Fitting a minibinder to an Echinococcus ephrin receptor

How can a small protein cover oily side chains without stranding nearby charges away from water? That is the problem at this site on the Ephrin type-A receptor from Echinococcus, where aromatic, aliphatic and charged residues share a surface of helices and loops.

Target sequence, possibly one domain of the receptor: MKGPSPPEAIQGRRFSQASDVWSWGVTVWEVWSGGAEPWSGLSSDAVLAELRAGHRLAWPRTTCPRRLYQLLLATWRYSPVHRPSFEYLVERLDKVCSDANRLKQPELLYYDILF

Starting binder, 64 residues long: SDEIVRDILELFELLKSLPSVHEKYGREPPEEETEEEAAARKAAIAERKARLRKKRDEFLRRAQ

The two are predicted to dock like this:
């Protein structure tokens, strides 16, 4: 299960709400990358080394909006305490819906928020 | 434009509905789960991922 796992789960099997947030981010990445396998071909040790070096799953630039990828990067912060909560993630996504309903031209708001 | 707005909202609703991959089996074994129940849960997650991907592809195709 190394692909969706945060460094603390790989190294020490520590699991928390913050580790679930990380894994949610990987799931979203899988969808927007068209089902690519995270860290394809790497061992758990190699994945941990990549994460410690500050590397993250690559931005699927042709399909993934930039601000969505920035949100994913936040879910992958190395320290669990710095990751956003699920409540924050839901509120961020809900704001797009609420603002779109107010403005009558929500596609313009979508581009402002996500691109 | 109304179609585009609806599809944007549906994409975000589907994102909010994605389960954490650790929600049922990634943290600890706090509840009893058979092999059949684990397989069904994984299949349900895969179906939600496939549905979200299909909606995303449809949206991107229409936005061209």
């Amino acid at each position: 299960m190394k692909g969706p796992s945060p460094p603390e789960a790989i190294q020490g099997r520590r699991f928390s709400q913050a580790s679930d947030v990380w894994s949610w981010g990987v799931t979203v990445w899988e969808v927007w990358s068209g089902g690519a396998e995270p860290w394809s071909g790497l061992s758990s040790d190699a994945v941990l080394a990549e994460l410690r070096a500050g590397h993250r799953l690559a931005w699927p630039r042709t399909t993934c909006p930039r601000r969505l990828y920035q949100l994913l990067l936040a879910t992958w912060r190395y320290s669990p305490v710095h990751r956003p909560s699920f409540e924050y993630l839901v509120e961020r996504l809900d704001k797009v819906c609420s603002d779109a309903n107010r403005l009558k031209q929500p596609e313009l708001l979508y581009y402002d928020i996500l691109f | 434009s109304d179609e585009i707005v609806r599809d944007i909202l549906e994409l975000f609703e589907l994102l909010k509905s994605l389960p954490s991959v650790h929600e049922k089996y990634g943290r600890e074994p706090p509840e009893e789960e058979t092999e059949e129940e684990a397989a069904a849960r994984k299949a349900a997650i895969a179906e939600r991922k496939a549905r979200l991907r299909k909606k995303r592809d449809e949206f991107l195709r229409r936005a061209q």

All structures and outcomes here are computed rather than measured, with each change judged by how a model rates the predicted interface. Each round makes one or more swaps in the baseline, the best binder so far. Residues belong to the binder unless marked as the target's.

What do L18V and V21L in the first helix, with R56E in the second, do to the starting design? Predicted binding is weaker. Neither version is placed reliably on the target, so contacts cannot explain the difference.

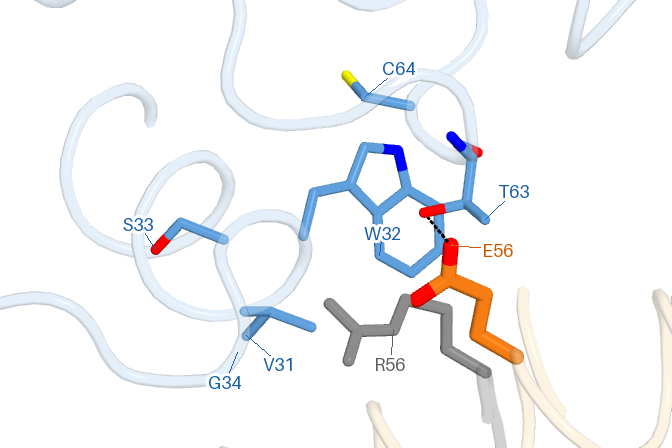
R56E near target V31, W32 and T63, with the old side chain gray, the new one orange and target residues blue. Dashes in these pictures mark polar contacts in a single prediction; the text counts only contacts that most of the models share.

How do S20D and E23R in the first helix fare with K55A in the second? They are predicted to strengthen binding, and all three enter the baseline. The binder now has a defined position, with R23 resting against target F86 and forming a salt bridge to target E87, which the old glutamate might have repelled. D20 and A55 make no consistent contact, although this round cannot separate the swaps' contributions.

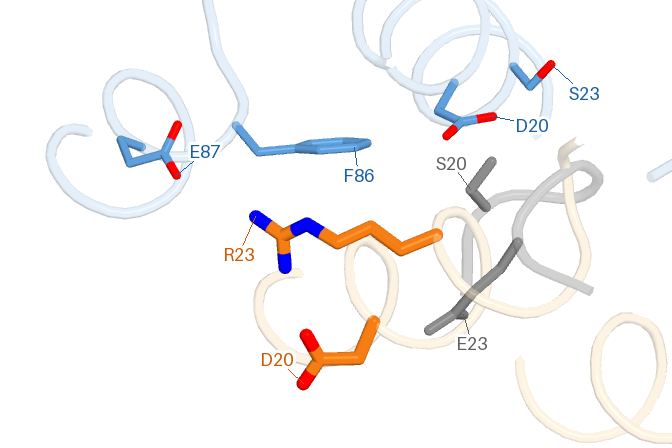
E23R and S20D with target D20, S23, F86 and E87.

What follows from I45M, K49E and R53I in the second helix? The modelled interaction gets weaker, and the binder's placement becomes uncertain. I45 has no lasting partner and R53 only grazes target V31, but K49 lies against target T27 and pairs with target E30. Reversing that charge plausibly turns attraction into repulsion.

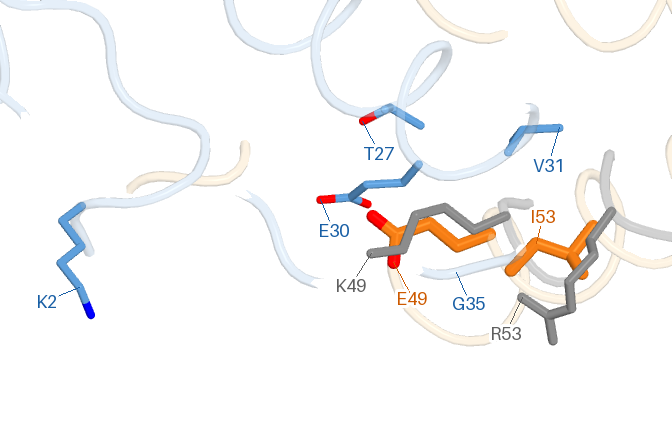
K49E and R53I beside target T27, E30 and V31.

What does L18P alone do in the first helix? It is predicted to be damaging. L18 covers target W24 and T27, whereas the variant finds no dependable fit. Proline offers less nonpolar surface and lacks the backbone hydrogen-bond donor a helix uses, and either could matter.

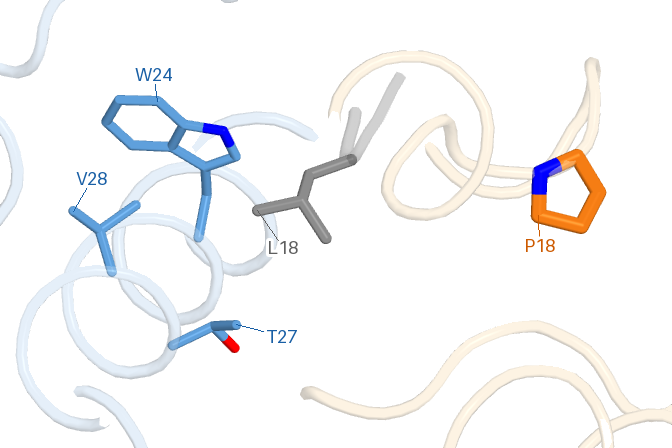
L18P overlaid on the earlier pose, with target W24, T27 and V28.

And if the first helix takes I8V and L18R? This is a predicted loss, with no clear binding position. In the baseline, I8 meets target P106 and L18 meets target W24 and T27. Shortening the former or putting charge on the latter could spoil this packing.

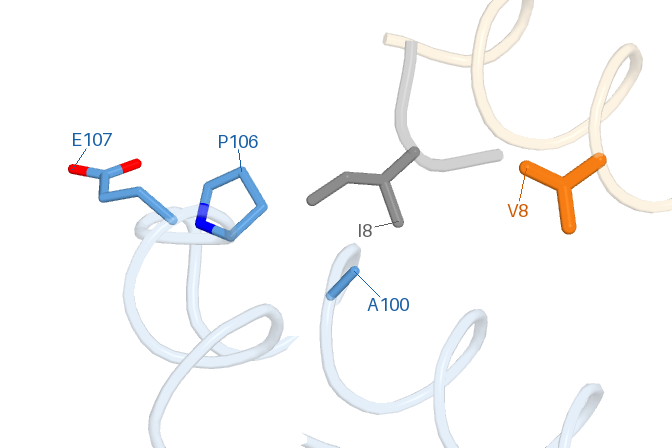
I8V superimposed on the earlier pose, near target A100, P106 and E107.

What comes of L15V in the first helix with R27L in the loop? Predicted binding weakens, and the model cannot settle on a placement. L15 nestles among target V28, W32 and L93, while R27 forms a salt bridge with target D20. Valine may fall short of that cluster, and leucine cannot pair with an acid.

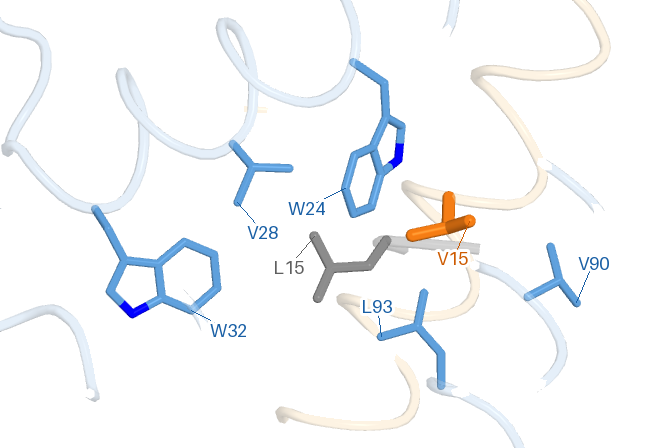
L15V laid onto the earlier pose, among target W24, V28, W32 and L93.

How does the second helix take F59L? The swap is predicted to be tolerated but brings no gain, so F59 stays. Its ring touches target Y110, while leucine has no regular partner, suggesting that this contact contributes little in the present arrangement.

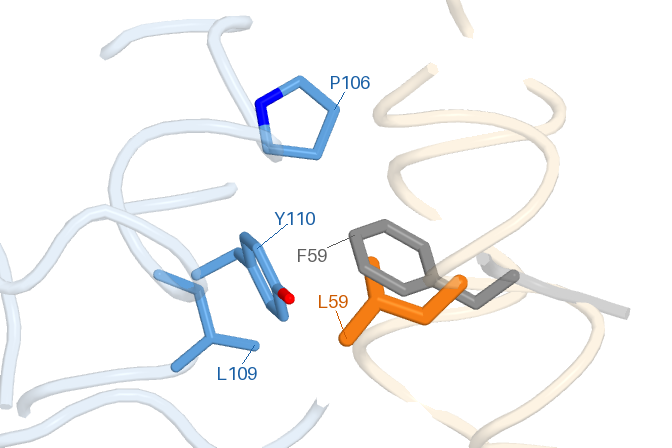
F59L near target P106, L109 and Y110.

What about L11S in the first helix and G26P in the loop? Predicted binding is much weaker, and no reliable arrangement emerges. L11 leans on target W32, and G26 brushes target D20. Serine gives up nonpolar surface and proline restricts a flexible backbone, so either may be responsible.

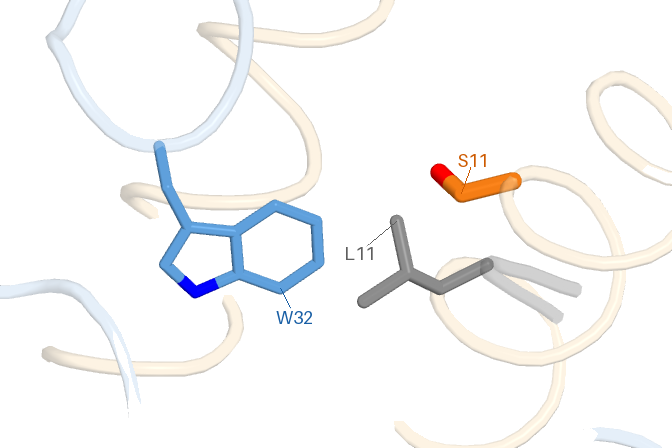
L11S beside target W32.

What happens with P19A and H22Y in the first helix? The result is a large predicted gain, and both are carried forward. A19 retains proline's contacts with target W24 and F86. Y22 keeps histidine's packing against target S23 and W24 and its hydrogen bond to target T27, while also reaching target D20 and F86 and bonding to the backbone of target S23. L15 now meets target W24 with its side chain too. A more regular helix and a larger ring may both help.

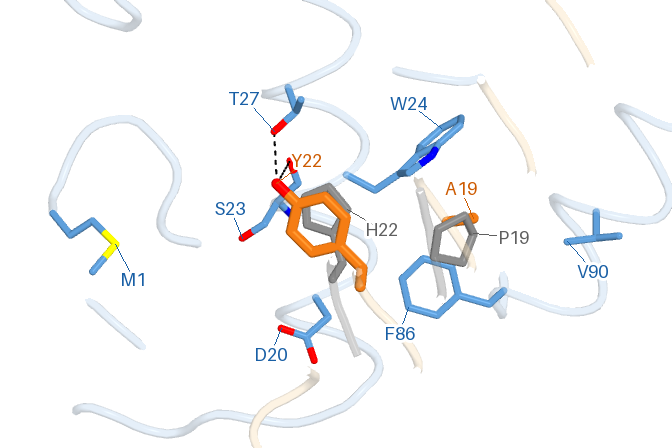
H22Y and P19A with target D20, S23, W24, T27 and F86.

Where do the neighboring swaps Y22W and R23E lead? Predicted binding is essentially unchanged, and the baseline stands. W22 still contacts target S23, W24 and F86 and hydrogen-bonds to target T27. E23 stays against target F86 but gives up the salt bridge to target E87, so that bridge appears dispensable here, unless tryptophan compensates.

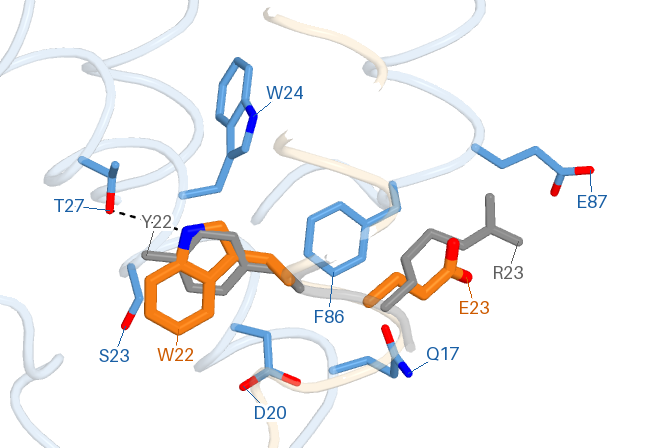
Y22W and R23E near target W24, T27, F86 and E87.

How does the first helix respond to L15M and L18K? The modelled interaction gets far weaker, leaving no trustworthy placement. The two leucines cover a largely nonpolar patch including target W24, V28 and W32. Lysine's charge may suit it poorly, echoing the round with L18R, though methionine could share the blame.

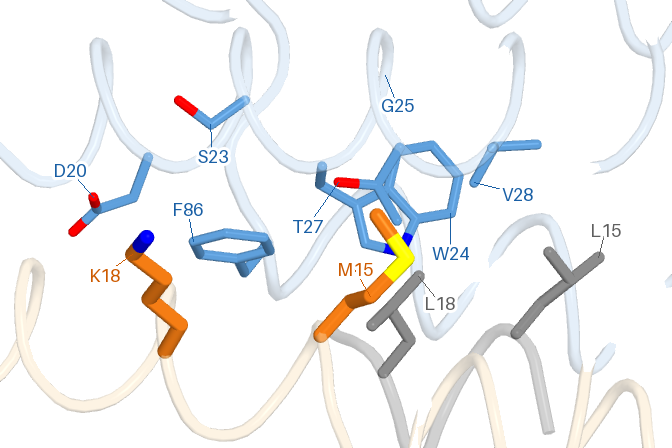
L15M and L18K overlaid on the earlier pose, with target W24, T27 and V28.

What is the effect of R56G alone in the second helix? It is predicted to strengthen binding greatly and joins the baseline. R56 lies against target W32 and hydrogen-bonds to the backbone of target V31 and W32, whereas glycine only skims target V31. The binder shifts, bringing F12 onto target W32 and L15 onto target L68 while giving up contacts such as I8 with target P106. Removing a long side chain seems to allow a better overall fit, worth more than the lost bonds.

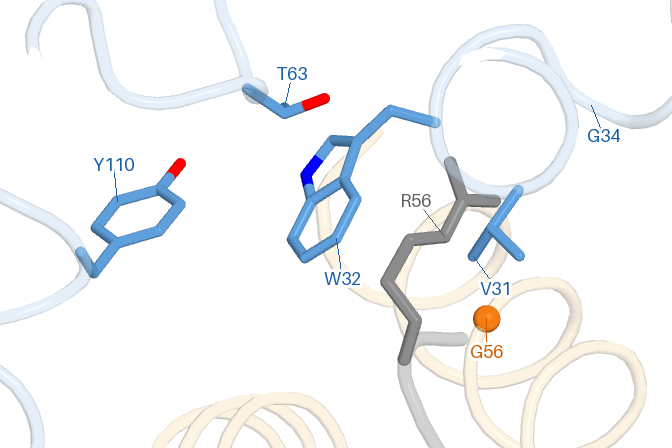
R56G beside target V31, W32 and T63.

What do R27N in the loop and A63L near the second helix's end bring? They are predicted to be tolerated, and neither is kept. R27 now only grazes target Q17, while N27 hydrogen-bonds with target S16, S19 and D20. Position 63 stays marginal. The new bonds may merely replace bonds to water.

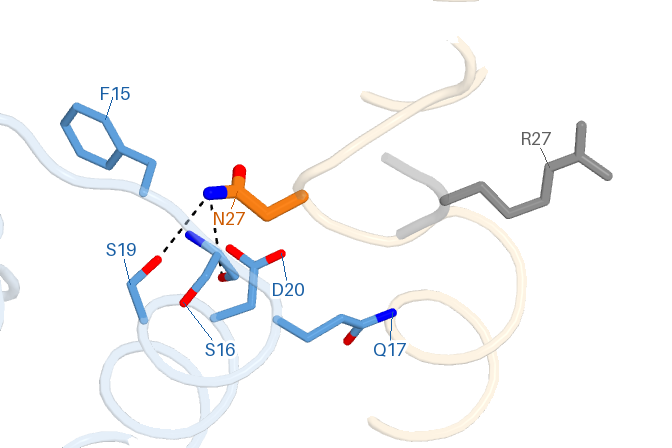
R27N with target S16, Q17, S19 and D20, the old binder laid onto the new pose.

What if the first helix receives only L15Q? Predicted binding holds about level, and leucine remains. Glutamine preserves the backbone hydrogen bond to target W24 and the contact with target V28, but trades packing against target W32, L68 and L93 for a hydrogen bond to target W32. A polar residue can apparently serve here if it finds a partner.

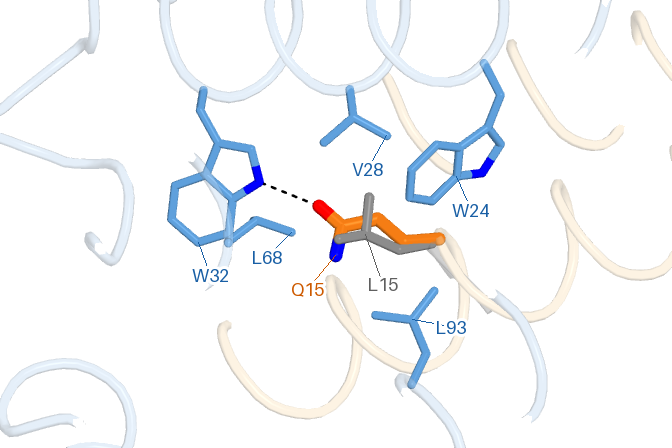
L15Q among target W24, V28, W32, L68 and L93.

How does L60F in the second helix turn out? It is predicted to weaken binding. Leucine contacts target W32 and R61, while phenylalanine meets target V31, W32 and T63. F12 loses touch with target W32, and K49 with target T27, suggesting that the bulkier ring disturbs packing elsewhere.

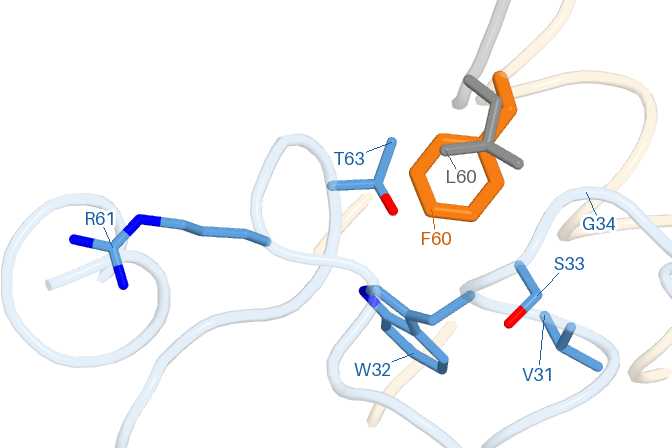
L60F near target V31, W32, R61 and T63.

What results from K16G and L18A in the first helix, plus A63M in the second? The predicted loss is large, and the binding position becomes unclear. K16 lies along target V90 and L93 and forms a salt bridge to target D94. Glycine can do neither and may loosen the helix, while A18 offers target W24 less cover. A63, with only glancing contacts, seems a less likely cause.

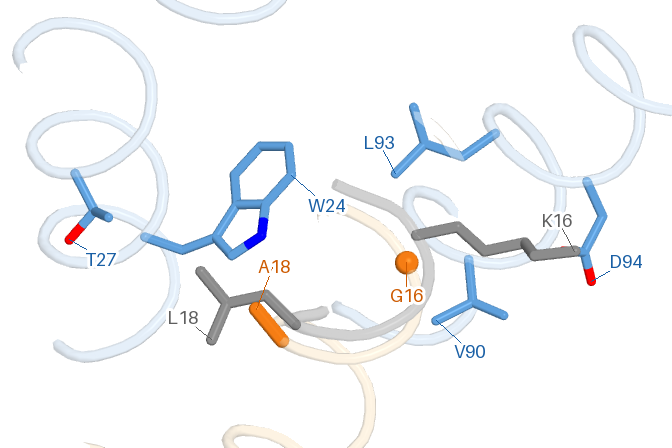
K16G and L18A with target W24, T27, V90, L93 and D94.

How do F12Y in the first helix and A63I in the second compare with the baseline? The modelled interaction is about as strong, so neither is adopted. Tyrosine keeps phenylalanine's contacts with target W32, L93 and V96, loses target P65, L109 and F115, and adds target C97. I63 settles against target T63. Either ring seems able to occupy this hydrophobic pocket.

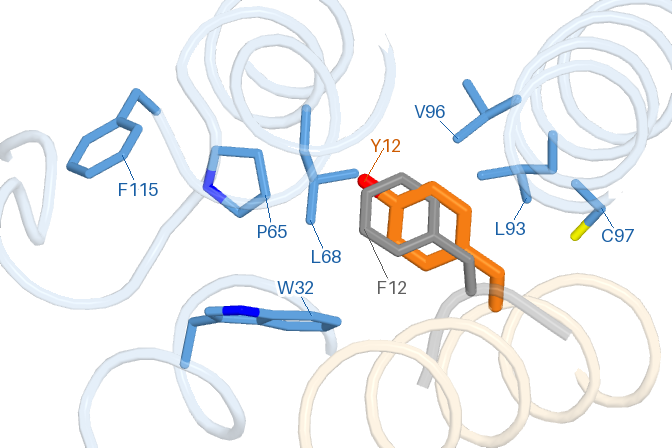
F12Y among target W32, P65, L93, V96 and C97.

What happens when A19P, D20S and Y22H restore starting residues in the first helix? Predicted binding is far weaker, with no dependable placement. A19 and Y22 both rest on target W24 and F86, while binder D20 hardly reaches target V90. This supports the value of A19 and Y22 together without separating them.

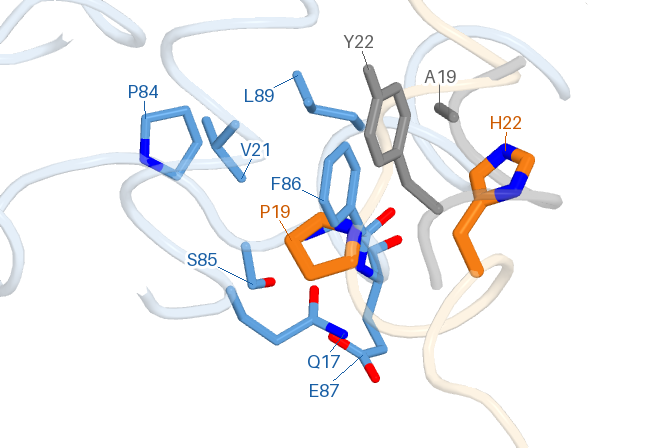
Y22H and A19P superimposed on the earlier pose, near target Q17, F86 and E87.

What do K49N and F59K do in the second helix? They are predicted to be damaging. N49 makes only faint contact with target T27, where lysine packs, and K59 loses the ring's contacts with target W32, T63 and Y110. F59 may matter more since the binder shifted, but the loss could also come from K49N.

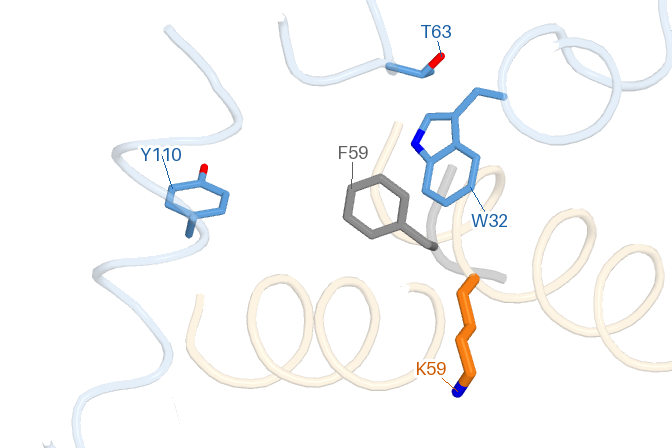
F59K beside target W32, T63 and Y110.

The best design overall carries P19A, S20D, H22Y, E23R, K55A and R56G. Its interface is modelled with confidence, and its predicted binding is far stronger than the starting design's.

Final sequence: SDEIVRDILELFELLKSLADVYRKYGREPPEEETEEEAAARKAAIAERKARLRKAGDEFLRRAQ

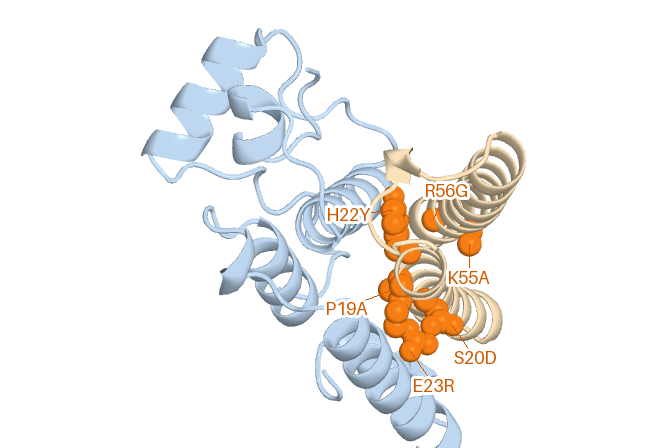
The whole final complex, with the target pale blue, the binder pale orange and side chains that differ from the start as orange spheres.

The predictions favor a binder whose first helix lays nonpolar side chains across the target's hydrophobic surface. L11, F12 and L15 gather around target W32, with the latter two reaching target L93, while L18, A19 and a large aromatic at position 22 cover target W24. At the edges, K16 pairs with target D94 and R23 lies against target F86 and E87, though its positive charge appears optional. Tyrosine at 12 and glutamine at 15 also seem acceptable.

In the second helix, the predictions favor tiny glycine at 56 and leucine over phenylalanine at 60, with K49 and F59 retained. They argue against proline at 18 and, less certainly because the swaps come in groups, against proline at 19 or 26, charge at 18, an acid at 49, and trimming the side chains at 11, 16 or 18.